A histidine on a loop, just past a proline and near a stretch rich in glutamates, marks this site on a bacterial DUF2283 domain-containing protein. The binder is an antibody Fv. All structures and binding effects here are computed, not measured.

The target: MAEKLIFKYDREADILHIDKCLPYAEQESEEMGDDVVARLNPHTNEIENLEVLFFSARLLRNELLELPVIAEFQFAGRQVSGLAGH

The starting design: VH: QVQLVQSGGEVKKPGASVKVSCKASGYTYDDGFFSWVRQAPGQGLEWMGWIRYSNGETNYEQKFQGRVTMTTDTSTGTAYMELRSLTSDDTAVYYCARRVAVKVTPRKNEREEVWGQGTTVTVSS VL: DIQLTQSPDSLAVSLGERATINCKSSQSLTSNFFTKIRLAWYQQKPGQPPKLLIYWASNRVSGVPDRFSGSGSGTDFTLTISSLQAEDVAVYYCQQNYTGTETFGGGTKVDIK

Predicted complex (target, then binder):
């Protein structure tokens, strides 16, 4: 099942979270460079989360955020409650 | 602190099934994996499989494929392992285990594991 | 499937002396995806569940005494107890988690000589 990416800024930690799922302790962490950390499913090696550290400093420097991943954008589909024909 | 409490020991006859429960208590219902490991008397540790808590995805060791079913009940924080068609070779202590989150940070993951107390299953005629 | 072979099967060491346990993997535990080696060491005392000592080949779990250390890479791994204490009498297991399975070694029993 394809899942939407969820963006969440943690103000206290200054981390931008980019999530396919909630982070969990058994994930493996890998440094991706440029203060980006990937969290991986420990069994499939799928990237499940990206964590962008020191996020506010990037905004102050007005820098491009380049994530070290390849992505394709696809519409998640239109879901209109009551009209979708359940 | 998180604890895993397993169901009590059982005595079974050959051909029967056993279902062992493993209930997490404390603060974690975080996603993760319950692993099941058994140990026959005087023998080493034998991994049986794992189940992902949030979605029920499983991976069973080949020798148990077809005889084992692992499930979770997310409303109670409980994992189950059912082993069917028991023989005397299945006499063992059965453990559940999982990694628990104390605090998850990008560059510092404290790794903490919790093991259940074990459930003794005896298979005899 | 990855097989883990431990040696020796049993080991007797005088108090305060070094105990060395080896674990050999049938395949390299080096990954194109991970910088961390998915090899762990467990201690098990009679009547108790196993206890994790070392993860990622060399990282001690919080609270594990400094006398326990892990090392190695590729296929060859070592658990060292630098100065054996009475409470270290146990069976020790290596474990890999590289391929989505959690294979254990056969165990090494450590006793006081």
């Amino acid at each position: 099942m394809a899942e939407k990416l969820i963006f969440k800024y943690d103000r206290e930690a200054d981390i931008l979270h980019i999530d396919k799922c909630l982070p969990y302790a058994e994930q493996e962490s890998e440094e991706m460079g440029d203060d980006v950390v990937a969290r991986l499913n420990p069994h499939t090696n799928e990237i499940e989360n990206l964590e962008v550290l020191f996020f506010s400093a990037r905004l102050l420097r007005n820098e491009l955020l380049e994530l070290p991943v390849i992505a394709e954008f696809q519409f998640a589909g239109r879901q209109v409650s009551g009209l979708a024909g359940h | 602190q998180v604890q895993l409490v397993q169901s009590g020991g059982e005595v079974k006859k050959p051909g029967a099934s056993v279902k062992v429960s493993c209930k997490a208590s404390g603060y974690t219902y975080d996603d993760g994996f319950f692993s099941w490991v058994r140990q026959a008397p005087g023998q080493g540790l034998e991994w049986m499989g794992w189940i992902r808590y949030s979605n029920g995805e499983t991976n069973y060791e080949q020798k148990f494929q077809g005889r084992v079913t692992m499930t979770t009940d997310t409303s109670t924080g409980t994992a189950y392992m059912e082993l069917r068609s028991l023989t005397s070779d299945d006499t063992a202590v059965y453990y559940c285990a999982r990694r628990v989150a104390v605090k998850v940070t990008p560059r510092k993951n404290e790794r903490e594991e919790v093991w259940g107390q074990g459930t003794t299953v005896t298979v005899s005629s | 499937d990855i097989q883990l072979t431990q040696s020796p099967d049993s080991l007797a060491v005088s108090l305060g002396e070094r105990a060395t346990i080896n674990c050999k993997s049938s395949q390299s535990l080096t990954s194109n995806f991970f910088t961390k080696i998915r090899l762990a060491w467990y201690q098990q005392k009679p009547g108790q569940p196993p206890k994790l000592l070392i993860y990622w080949a060399s990282n001690r779990v919080s609270g594990v005494p400094d006398r326990f250390s892990g090392s190695g890479s590729g296929t060859d791994f070592t658990l060292t107890i630098s100065s054996l204490q009475a409470e270290d009498v146990a069976v020790y297991y290596c474990q890999q988690n590289y391929t989505g399975t959690e294979t254990f070694g056969g165990g090494t029993k450590v006793d006081i000589k």

HC and LC mark the binder's heavy and light chains, each numbered sequentially; residues without a prefix are the target's. Each trial modifies the best design so far, the incumbent.

We begin with HC arginine 52 to valine. The arginine lies against Tyr24 and forms a salt bridge with Glu48. For this binder, the replacement is predicted to hinder binding severely. No reliable placement emerges, plausibly because valine has neither the reach nor the charge for those partners.

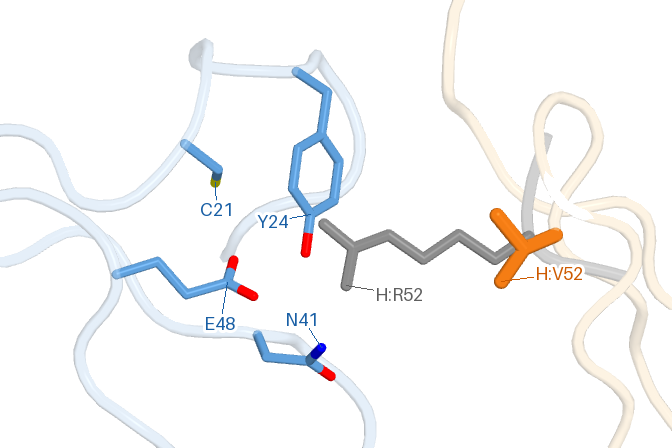
HC arginine 52 to valine near Tyr24 and Glu48, with old side chains gray, new ones orange and target residues blue throughout the close-ups. In every panel, a dashed line is a polar contact in that particular model; some don't hold up in repeat predictions, and the text doesn't count them.

HC valine 104 to isoleucine enlarges a side chain that grazes Tyr24, Ala25 and Arg39. The variant's modelled interface binds about the same. Isoleucine rests against Ala25, and LC Gly100 gains a backbone hydrogen bond with His43, apparently to little effect.

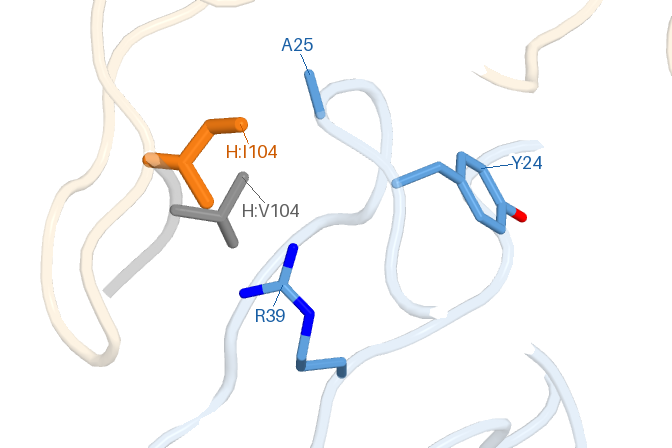
HC valine 104 to isoleucine beside Tyr24, Ala25 and Arg39.

The next trial combines HC arginine 52 to asparagine, HC valine 100 to tyrosine, HC threonine 105 to isoleucine and LC phenylalanine 34 to tryptophan. Besides the arginine's contacts, the valine brushes Ala25, the threonine brushes Arg39, and the phenylalanine meets Glu30, Leu40 and Asn45. With these applied, predicted binding falls steeply, and the placement is uncertain. Losing HC Arg52 again is a reasonable suspect, though the other replacements may contribute.

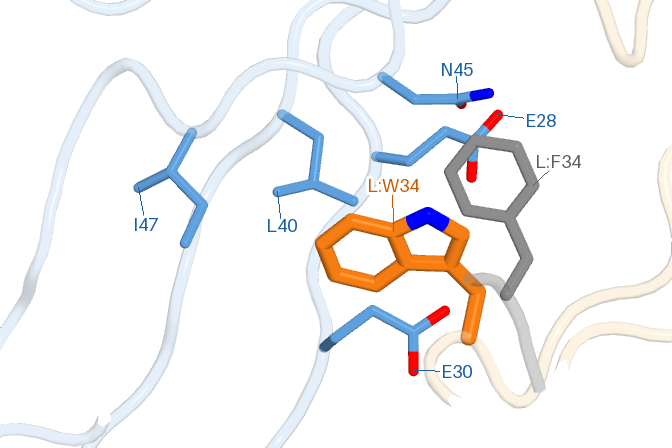
LC phenylalanine 34 to tryptophan near Glu30, Leu40 and Asn45.

HC arginine 99 to proline comes with HC valine 104 to arginine, HC arginine 107 to aspartate and LC asparagine 97 to phenylalanine. HC Arg99 hydrogen-bonds with Ala25 and Glu26; the others make glancing contacts, HC Arg107 with Val37 and Leu53, LC Asn97 with Pro42 and His43. The set is predicted to hinder binding and yields no dependable pose. Proline cannot donate a backbone hydrogen bond, and aspartate may suit this acidic surface poorly, but neither is tested alone.

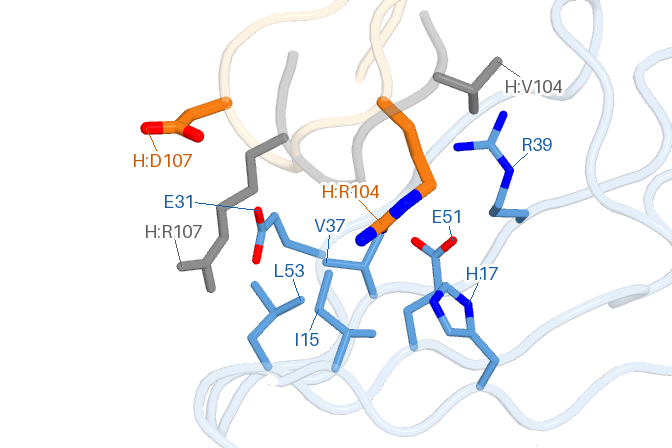
HC valine 104 to arginine and arginine 107 to aspartate near Glu31, Arg39 and Leu53, with the designs superimposed.

LC threonine 35 to leucine alters a residue that hydrogen-bonds to Glu30 through both backbone and side chain. The computed interface binds much as before. Leucine keeps the backbone bond, suggesting that the hydroxyl is dispensable.

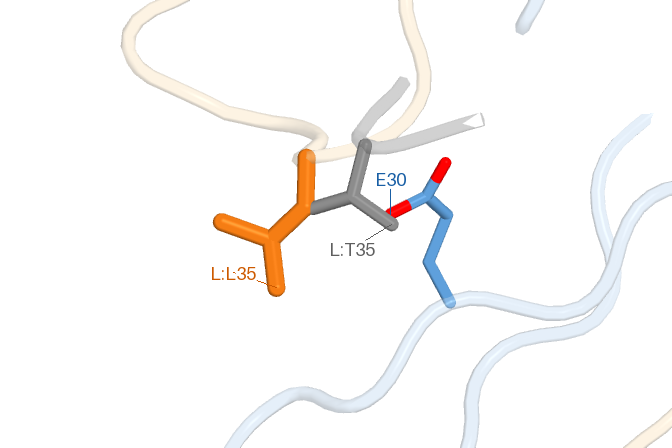
LC threonine 35 to leucine beside Glu30.

Now HC alanine 101 to phenylalanine joins LC arginine 38 to methionine, LC glycine 100 to glutamine and LC glutamate 102 to histidine. The arginine pairs with Glu28 and bonds to the Pro42 backbone, while the alanine skims Ala25 and the others skim His43. Binding is expected to go down, and the model cannot place the variant firmly. The lost charge beside Glu28 could be responsible, as could the added bulk.

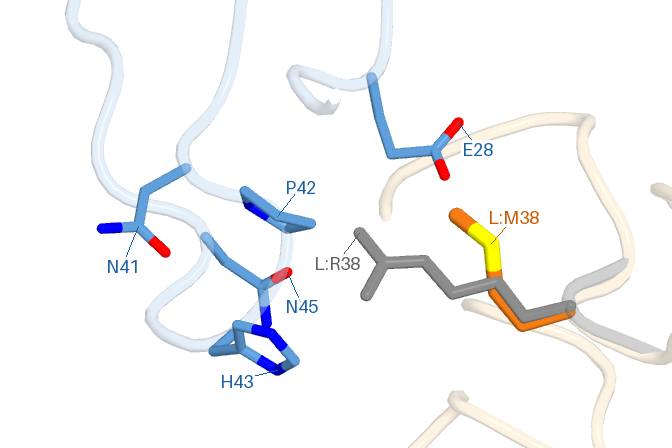
LC arginine 38 to methionine near Glu28, Pro42 and Asn45, with the designs superimposed.

Another trial brings together HC aspartate 31 to leucine, HC arginine 99 to tyrosine, HC proline 106 to phenylalanine and LC glycine 100 to histidine. The old residues touch, respectively, Tyr24, Ala25 and Glu26, Ile15 and Leu53, and, faintly, His43. The combination hinders predicted binding, leaving the pose unresolved. Both sets that remove HC Arg99 fare poorly, which hints at its value without isolating it.

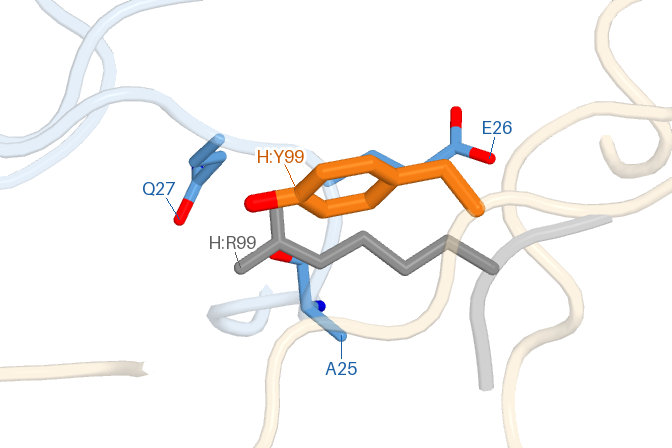
HC arginine 99 to tyrosine near Ala25, Glu26 and Gln27, with the designs superimposed.

HC asparagine 109 to glutamine lengthens a side chain that only just reaches Gln27, Ser29 and Arg39. The modelled interface binds better, and this variant becomes the incumbent. Glutamine hydrogen-bonds to the backbones of Gln27 and Ser29 and lies along Glu28 and Ser29, although LC Phe34 loses touch with Leu40. The extra methylene probably brings the amide within bonding distance.

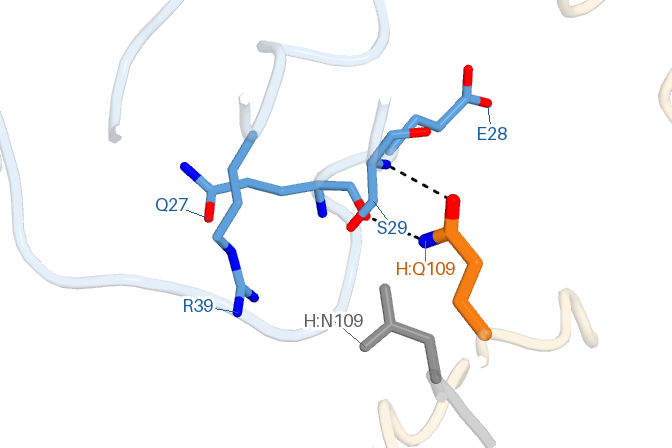
HC asparagine 109 to glutamine near Gln27, Glu28 and Ser29.

LC phenylalanine 34 to isoleucine removes a ring that now contacts Glu30 and Asn45. Predicted binding stays roughly flat. Isoleucine retains only Asn45, while Glu28 trades its salt bridge with LC Arg38 for one with HC Arg111, which also bonds to the Gln27 backbone. The ring seems optional.

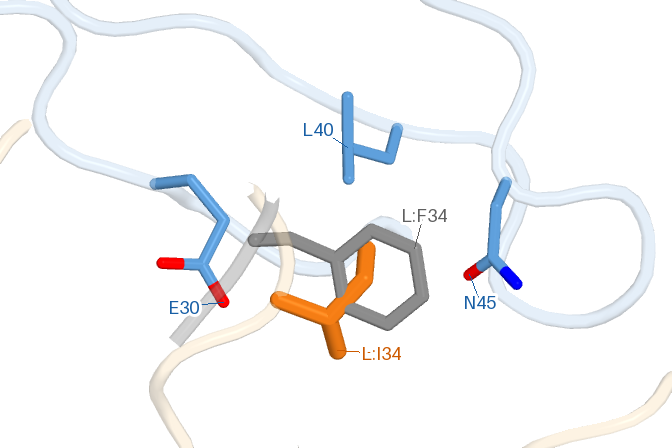
LC phenylalanine 34 to isoleucine near Glu30, Leu40 and Asn45.

LC arginine 38 to lysine changes the group that pairs with Glu28 and hydrogen-bonds to Asn45. This is predicted to help binding, and it is carried forward. Lysine keeps both interactions, nestles against Glu28 and bonds to the Pro42 backbone. Its compact charged tip may fit among these partners more easily than a broad guanidinium.

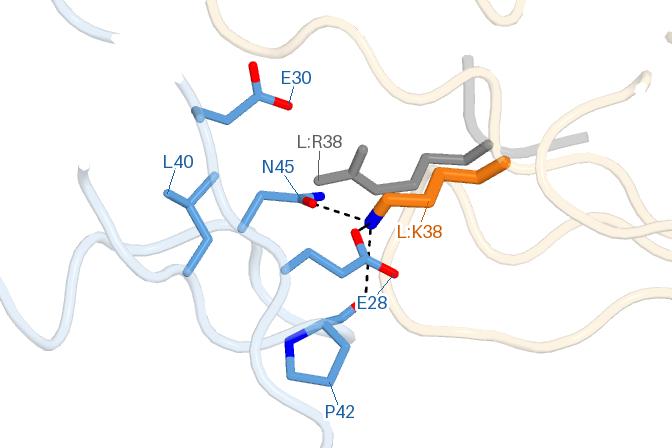
LC arginine 38 to lysine among Glu28, Pro42 and Asn45.

HC alanine 101 to serine arrives with LC asparagine 32 to proline, LC asparagine 97 to aspartate and LC glutamate 102 to isoleucine. The alanine rests on Ala25, LC Asn32 has no lasting contact, LC Asn97 brushes Pro42 and His43, and the glutamate brushes His43. The computed interface binds better, so all four enter the incumbent. Aspartate hydrogen-bonds to His43, while the other new residues largely repeat their predecessors' contacts. HC Trp50 loses a hydrogen bond to His43, and HC Phe33 gains contact with Asn41. A carboxylate is a good partner for histidine, but the credit belongs to the set.

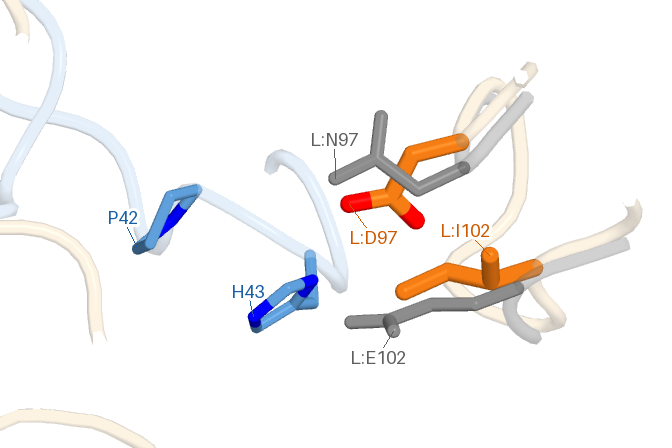
LC asparagine 97 to aspartate and glutamate 102 to isoleucine near Pro42 and His43.

HC arginine 98 to lysine affects a residue in marginal contact with Glu26. Binding is expected to stay about level. Lysine forms a salt bridge with Glu26, so the contacts alone do not explain the result.

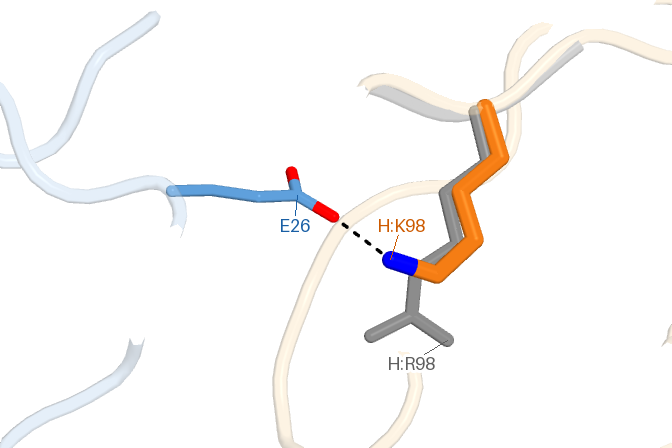
HC arginine 98 to lysine beside Glu26.

LC aspartate 97 to lysine reverses the charge of the residue bonded to His43. The replacement is predicted to hinder binding greatly. Lysine finds no steady partner and the binder shifts, suggesting that this spot favors a short hydrogen-bond acceptor over a long, positive donor.

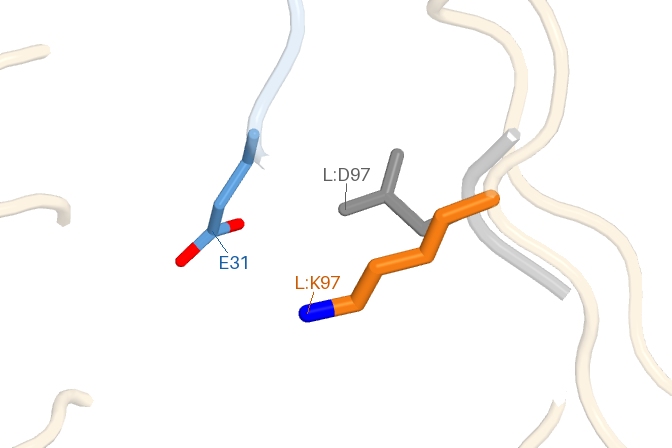
LC aspartate 97 to lysine with Glu31, with the designs superimposed.

HC glutamate 112 to serine shortens a residue with no persistent target contact. The modelled interface binds about as well as the incumbent's. Serine also stays clear of the target, which probably explains the indifference.

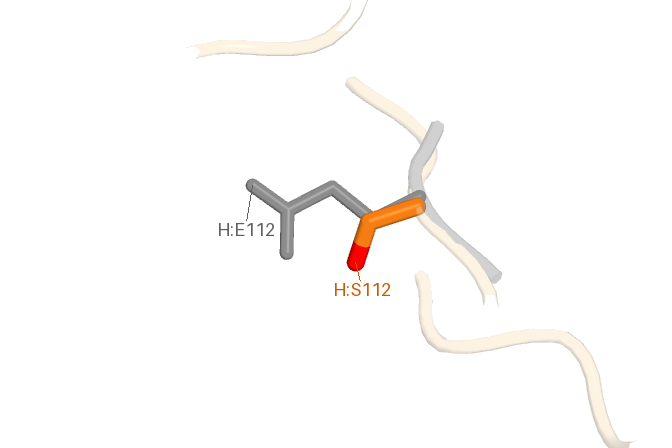
HC glutamate 112 to serine, with no target residue close enough to draw.

HC valine 100 to isoleucine adds a carbon at a position now lacking steady contact. Predicted binding hardly moves. Isoleucine makes no lasting contact either, so the added bulk apparently goes unused.

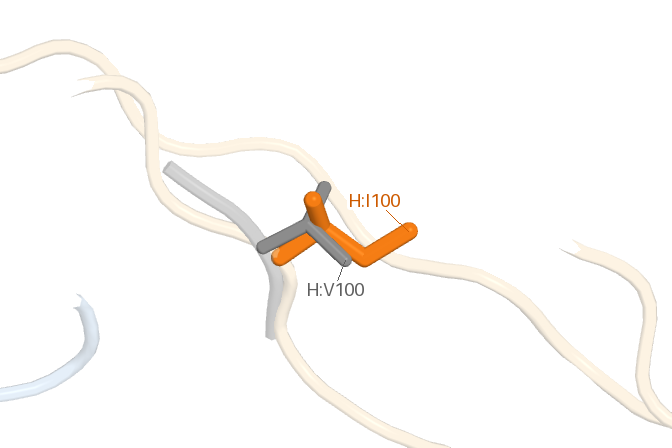
HC valine 100 to isoleucine, with no target residue in range.

LC tryptophan 56 to glutamate removes a ring that lies against Glu28 and hydrogen-bonds to it. This hinders predicted binding. The new carboxylate sits close to Glu28, and LC Lys36 loses its salt bridge and backbone bond to Glu30. Repulsion in place of a hydrogen bond is the likely cause.

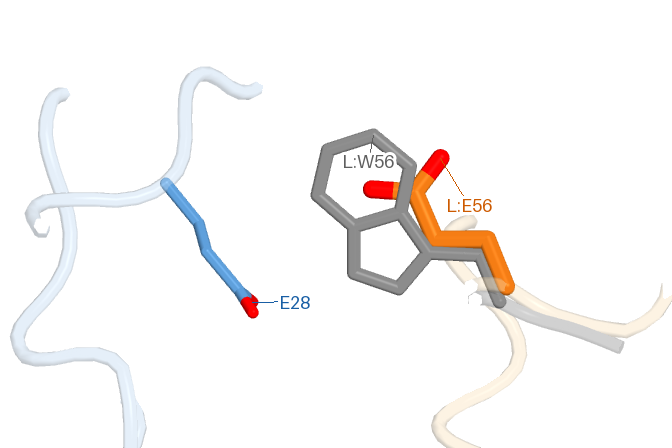
LC tryptophan 56 to glutamate beside Glu28.

HC tryptophan 50 to lysine accompanies LC lysine 36 to tyrosine, LC aspartate 97 to alanine and LC threonine 99 to isoleucine. The lysine holds Ser29 and Glu30, and the others touch His43, the threonine only lightly. The computed interface binds far worse. The binder sits differently, with HC Lys50 bonded to the Ser29 backbone, LC Tyr36 against Pro68, LC Ala97 grazing Glu30 and LC Ile99 against Asn45. Removing partners of His43 and Glu30 together may undo the original arrangement.

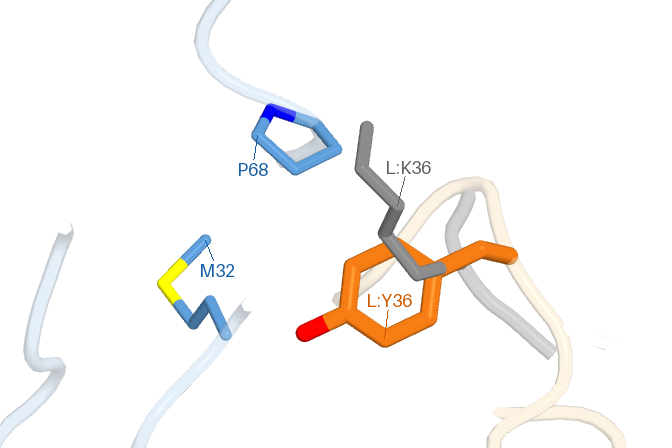
LC lysine 36 to tyrosine with Met32 and Pro68, with the designs superimposed.

The best design overall carries HC Ser101 and Gln109 with LC Pro32, Lys38, Asp97 and Ile102. It is predicted to bind far better than the start, with moderate confidence in its interface.

Its sequence: VH: QVQLVQSGGEVKKPGASVKVSCKASGYTYDDGFFSWVRQAPGQGLEWMGWIRYSNGETNYEQKFQGRVTMTTDTSTGTAYMELRSLTSDDTAVYYCARRVSVKVTPRKQEREEVWGQGTTVTVSS VL: DIQLTQSPDSLAVSLGERATINCKSSQSLTSPFFTKIKLAWYQQKPGQPPKLLIYWASNRVSGVPDRFSGSGSGTDFTLTISSLQAEDVAVYYCQQDYTGTITFGGGTKVDIK

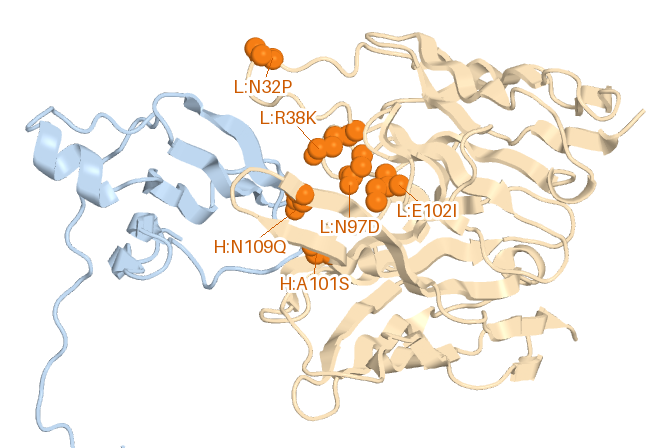
The final complex, target pale blue and binder pale orange, with side chains that differ from the start as orange spheres.

The predictions favor positive charges and hydrogen-bond donors facing the target's glutamates: HC Arg52 at Glu48, LC Lys38 and Trp56 at Glu28, and, on less direct evidence, HC Arg99 near Glu26 and Glu28 and LC Lys36 at Glu30. They favor an amide long enough to reach the Gln27 and Ser29 backbones, as in HC Gln109. Around His43, the preferred design offers a short acceptor, LC Asp97, alongside the rings of HC Phe33 and Trp50. LC positions 34 and 35 tolerate aliphatic side chains. The predictions argue against an acid beside Glu28, lysine at LC 97, and giving up the long, charged side chain at HC 52.